Scientist: The target is a VapC family toxin from an Actinomycetes type II toxin-antitoxin system. The site is an arginine-rich helical face with neighboring strands and loops.

The target sequence is: MAGRRVAGDGTLVLDSEGLSKLVSGDARARSYLEIARGRRARVVVSAITLTEVLRGGAGDVLVHRVLSRIAIVPVSAEIARAAGELLGATGLSGHRCAIDAVVAATALDLARPVVILTSDPDDLNQLVDEPERPKHERVVVRHV

The starting 78-residue minibinder is: SKKKREENKEKILKILRKIVKKEPGAKQELFDFVDELRENVPDFEDIVWEAIEEILKSPNLDREFYNFLDPLALHVQD

The predicted pose of the binder on its target:
């Protein structure tokens, strides 16, 4: 179970690309993690991201080391439904974008402010778009 | 040039230190300098992030400073 957080501290979400950058020691990804921890923000991945990055072998050792420092958010039926609704609203391909949609739906449900780290922001930007919400409260996608 | 790149990084660091000390106007000074770098320096984003990496090594940074780094990162990305 992830540790308790004060409302308003926010959340840093890593997709598979953000997690992989952190595992490989990318300086910008490490800086984002340091900033998140200094703000006392929660650092998370969706459980769906584990299906992208883990294969059950010795190559997973570095990934497990990083994951030991990060909360894993399960994919509930409610999140899965929300992800489907995001795909419907954006017109993005469910076959191609299902994982991104789960990440987006998860981020939209987490304590704000929320930042998503990815190396491919285009689809996530569409999926998390909230034009009706004040700009400073929106989920932000950052390229790493 | 390499010397000019280092001078730009040091200026960012100087302004970041003013922000750590909470000097009035320092946040706007940094945004203005980042805008100047954006127009004139092709690798400005890397220079700003190198300065961020260095200031993060400083002792006694408070939560307000870490919170400021979010809008800075967004400004650099735009």

Colleague: The binder meets that site with helices 3 and 4. All structures and outcomes here are computed, not measured. Each design builds on the best so far, the template.

Scientist: What does E53Q do? The binder's Glu53, in helix 3, rests against target Ala27.

Colleague: Predicted binding is stronger, and this becomes the template. Gln53 only grazes target Ala27, Arg28 and Ser31, so the contacts don't explain the gain.

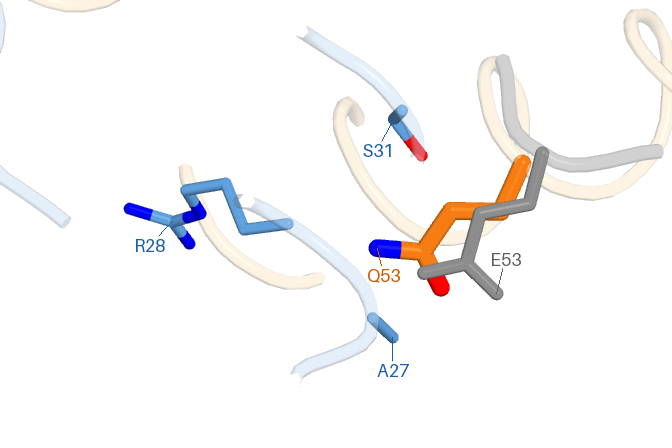
E53Q near target Ala27, Arg28 and Ser31, with the old side chain gray, the new one orange and target residues blue. The close-ups each come from a single predicted structure, whose polar contacts are dashed; the text goes by what most predictions agree on, which may be fewer bonds.

Scientist: And Q53M, replacing that lightly touching glutamine?

Colleague: It scores far below the template, with no reliable bound arrangement. Glutamate and glutamine both fare better, suggesting that this spot prefers a polar tip.

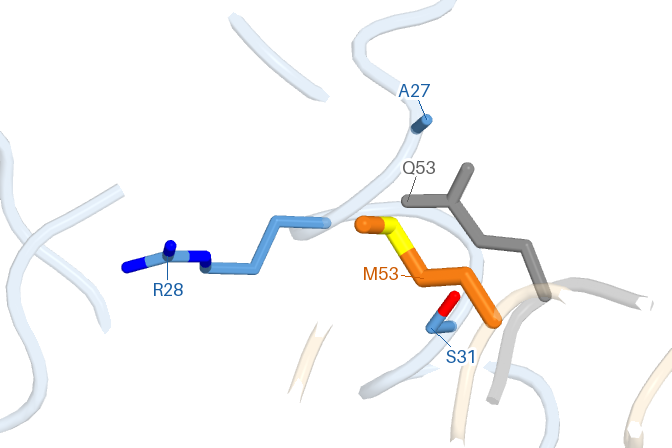
Q53M beside target Ala27, Arg28 and Ser31.

Scientist: What about R63Q in helix 4? Arg63 forms a salt bridge with target Asp9, hydrogen-bonds to the Arg39 backbone, and lies against Arg39 and the like-charged Arg40.

Colleague: Predicted binding is much weaker, and the binder's placement is uncertain. Neutral glutamine cannot keep the salt bridge, which probably contributes.

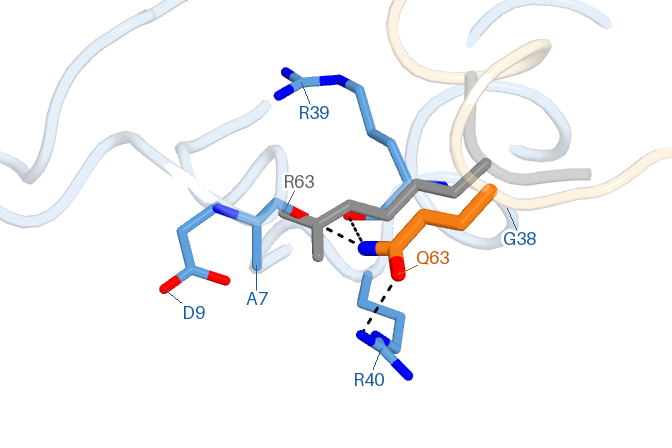
R63Q with target Asp9, Gly38, Arg39 and Arg40.

Scientist: L56A changes a helix 3 leucine that touches target Ser31, Glu34 and Ile35. What happens?

Colleague: The design falls far below the template and has no clear docking position. Alanine is probably too short to fill the space between the helices.

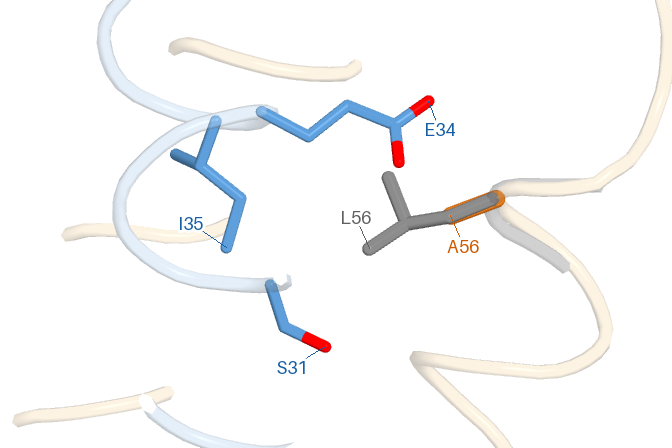
L56A overlaid on the template's pose, near target Ser31, Glu34 and Ile35.

Scientist: How about R63V, at the arginine paired with target Asp9?

Colleague: It scores below the template. Val63 just brushes target Gly38 and Arg40, and binder Trp49 loses contact with target Ile35. Losing arginine's polar bonds plausibly hurts both replacements, though the contacts don't show why valine suffers less than glutamine.

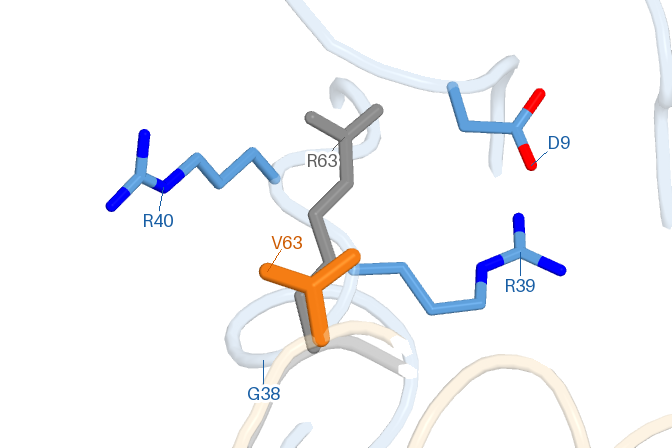
R63V with target Asp9, Gly38, Arg39 and Arg40.

Scientist: And Y66D with L74I? In helix 4, Tyr66 covers target Gly38 and Arg39, while Leu74 meets target Val140 and Arg142.

Colleague: Predicted binding is far weaker, with no dependable complex. Losing a flat ring over the exposed backbone at glycine may matter, but so may isoleucine's different branching.

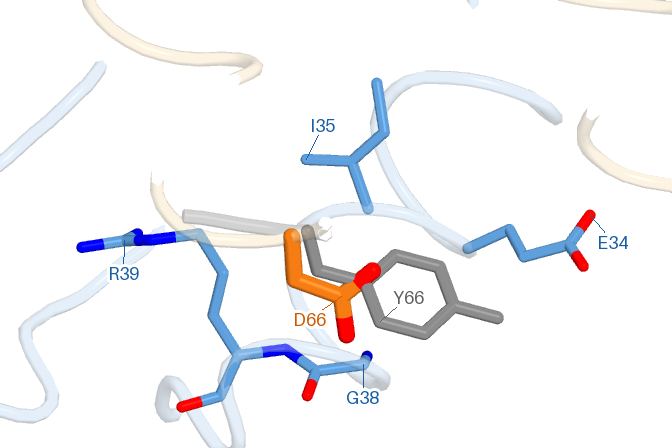
Y66D overlaid on the template's pose, near target Ile35, Gly38 and Arg39.

Scientist: Suppose Y66K replaces that same ring, alongside A73L? Ala73, also in helix 4, lightly touches target Tyr32 and Arg142.

Colleague: That scores far below the template, and no convincing fit emerges. Target Arg39 might repel the lysine, or leucine might crowd the interface.

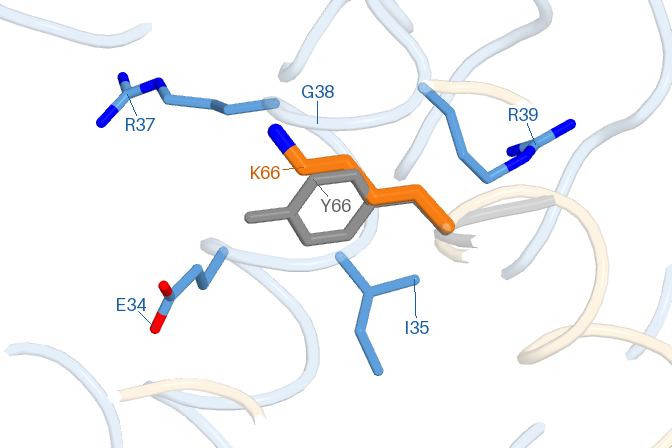
Y66K overlaid on the template's pose, near target Arg37, Gly38 and Arg39.

Scientist: What of L56V with Y66F? Both original residues lie along the target helix, Leu56 around Ile35 and Tyr66 around Gly38.

Colleague: The pair gives much weaker predicted binding and no trustworthy placement. Valine's shorter reach or the missing tyrosine hydroxyl could be responsible.

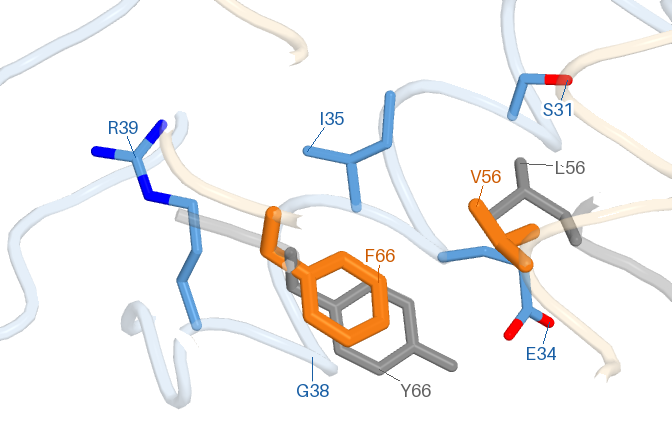
Y66F and L56V along target Ser31, Glu34, Ile35, Gly38 and Arg39.

Scientist: And L56E with L74M, changing the leucines against target Glu34 and Arg142, respectively?

Colleague: This lands far below the template, with its binding geometry unresolved. Glutamate beside target Glu34 could bring repulsion in place of hydrophobic packing, though methionine's share is unknown.

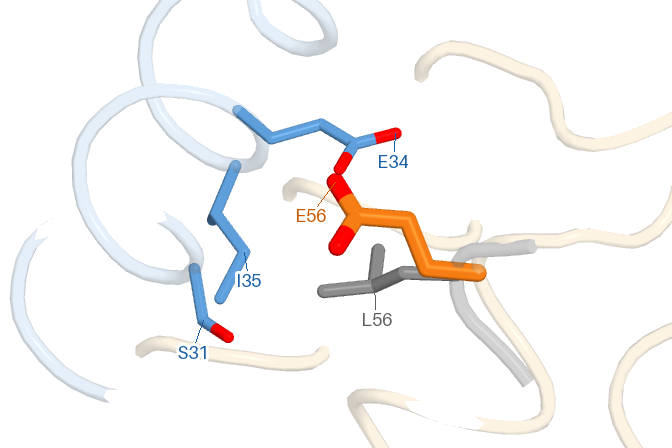
L56E overlaid on the template's pose, near target Ser31, Glu34 and Ile35.

Scientist: In helix 3, Glu45 and Asp46 each form a salt bridge with target Arg28. What do E45K and D46E do together?

Colleague: Predicted binding is weaker. Glu46 keeps its bridge, but Lys45 makes no lasting contact, and binder Trp49 parts from target Ile35. The charge reversal is a plausible cause, although it isn't tested alone.

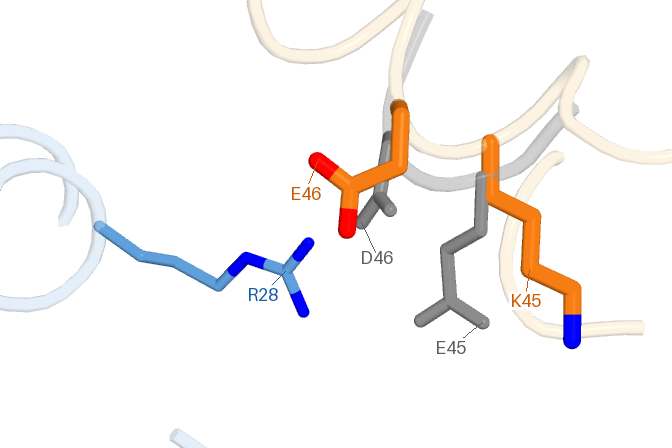
D46E and E45K beside target Arg28.

Scientist: How does Q53Y with D70N fare? Gln53 skims target Ala27, Arg28 and Ser31, while Asp70, in helix 4, lies against target Arg39 and pairs with its charge.

Colleague: Far below the template, without a reliable bound structure. Tyrosine may be too bulky, and asparagine gives up the salt bridge; either could matter.

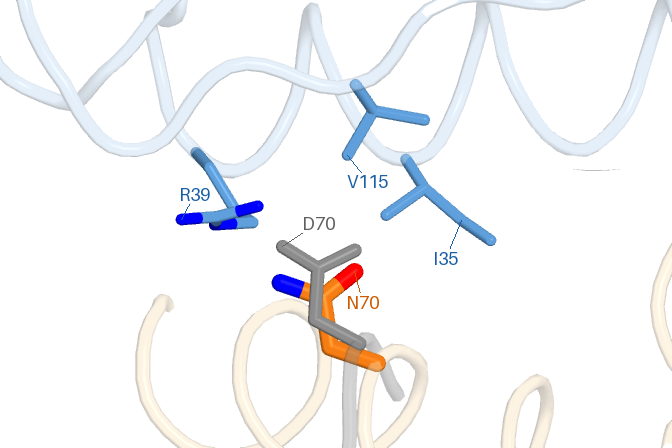
D70N near target Ile35, Arg39 and Val115.

Scientist: What about E45R with L69F? Glu45 pairs with target Arg28, and Leu69, in helix 4, sits against target Ile35.

Colleague: Binding is predicted to be much weaker, and the binder has no well-defined position. Arginine could repel Arg28, while phenylalanine could overfill the space beside Ile35.

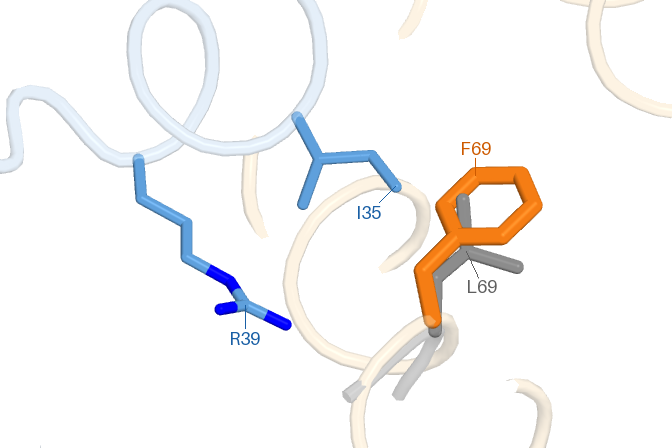
L69F near target Ile35 and Arg39.

Scientist: And N67Q? Asn67, in helix 4, hydrogen-bonds to target Arg39.

Colleague: It scores about level with the template, which still carries only E53Q. Gln67 merely grazes Arg39, suggesting that the hydrogen bond adds little.

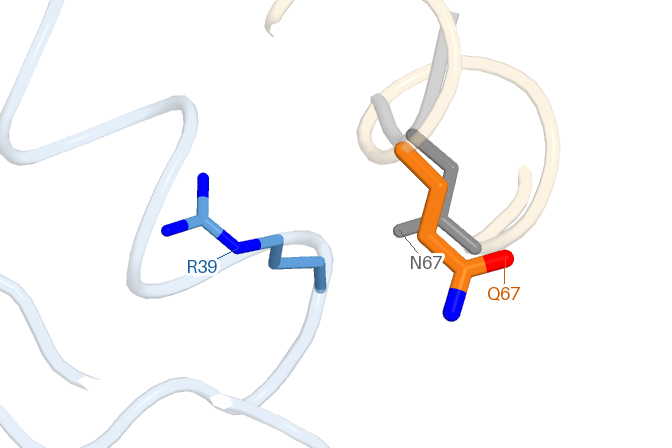
N67Q beside target Arg39.

Scientist: What about E10Q with W49F? Glu10, in helix 1, has no persistent target contact. Trp49, in helix 3, presses against target Arg28, Ser31, Tyr32 and Ile35.

Colleague: This scores far above the template and replaces it. Gln10 stays off the interface, and Phe49 keeps tryptophan's partners except Ile35. Binder Gln53 gains a hydrogen bond to target Ser31, and binder Ala73 settles against target Tyr32, hydrogen-bonding through its own backbone. Binder Leu56 loses target Ser31 and Ile35. The smaller ring may let the helices seat differently, but neither mutation is isolated.

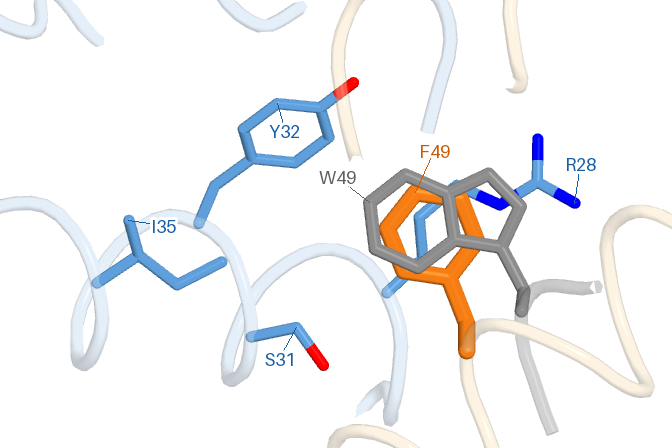
W49F among target Arg28, Ser31, Tyr32 and Ile35.

Scientist: And V20I with D70L? Val20, in helix 1, makes no regular target contact. In this template, Asp70 touches target Arg39 without a salt bridge.

Colleague: Predicted binding is stronger, so both mutations carry forward. Ile20 still has no stable target partner, and Leu70 lies against Arg39. Leucine may suit the hydrocarbon stem of that arginine, though Ile20 could help the binder's own packing.

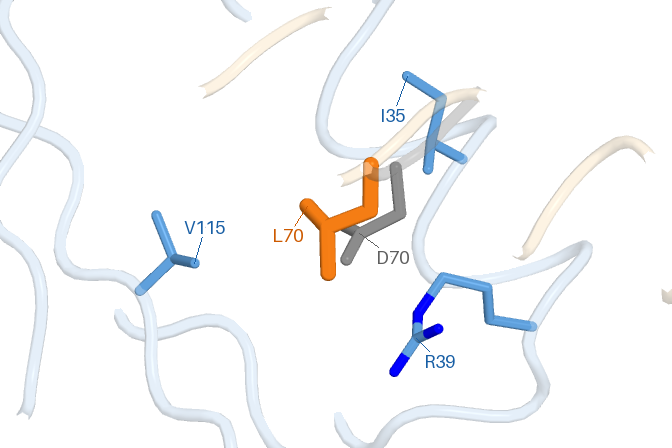
D70L near target Ile35, Arg39 and Val115.

Scientist: What does E64S do? Glu64 is in helix 4 but has no sustained contact with the target.

Colleague: Predicted binding is essentially unchanged, and the template stays. Ser64 doesn't engage the target either, which probably explains the tolerance.

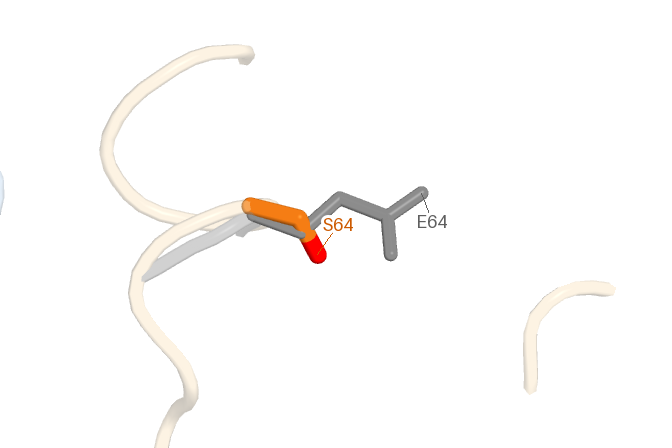
E64S, with no target residue close enough to draw.

Scientist: Which design is best overall?

Colleague: The one carrying E10Q, V20I, W49F, E53Q and D70L. It scores far above the start, with a confidently predicted interface.

Its sequence is: SKKKREENKQKILKILRKIIKKEPGAKQELFDFVDELRENVPDFEDIVFEAIQEILKSPNLDREFYNFLLPLALHVQD

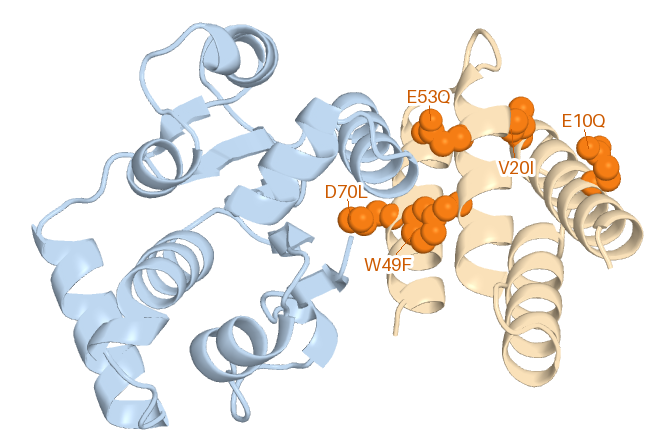
The whole final complex, with the target pale blue, the binder pale orange and side chains that differ from the start as orange spheres.

Scientist: So what does this target want from a binder?

Colleague: On binder helix 3, the predictions favor acids at 45 and 46 facing target Arg28, and glutamine at 53, which hydrogen-bonds to target Arg30 and Ser31 in the best design. Phe49 and Leu56 supply packing along the target helix.

On helix 4, they favor Arg63 reaching target Asp9, Tyr66 over target Gly38, and small Ala73 against target Tyr32. Leucines at 69, 70 and 74 meet target Ile35, Arg39 and Val115, respectively, while binder Gln77 and Asp78 engage target Arg142. Single mutations support the choices at 53, 56 and 63; the others rest on paired mutations or modelled contacts alone. Positions 64 and 67 tolerate the changes tried.

The predictions argue against shrinking Leu56, replacing Arg63, or putting methionine at 53. More tentatively, they discourage altering Tyr66 or placing positive charge opposite target Arg28.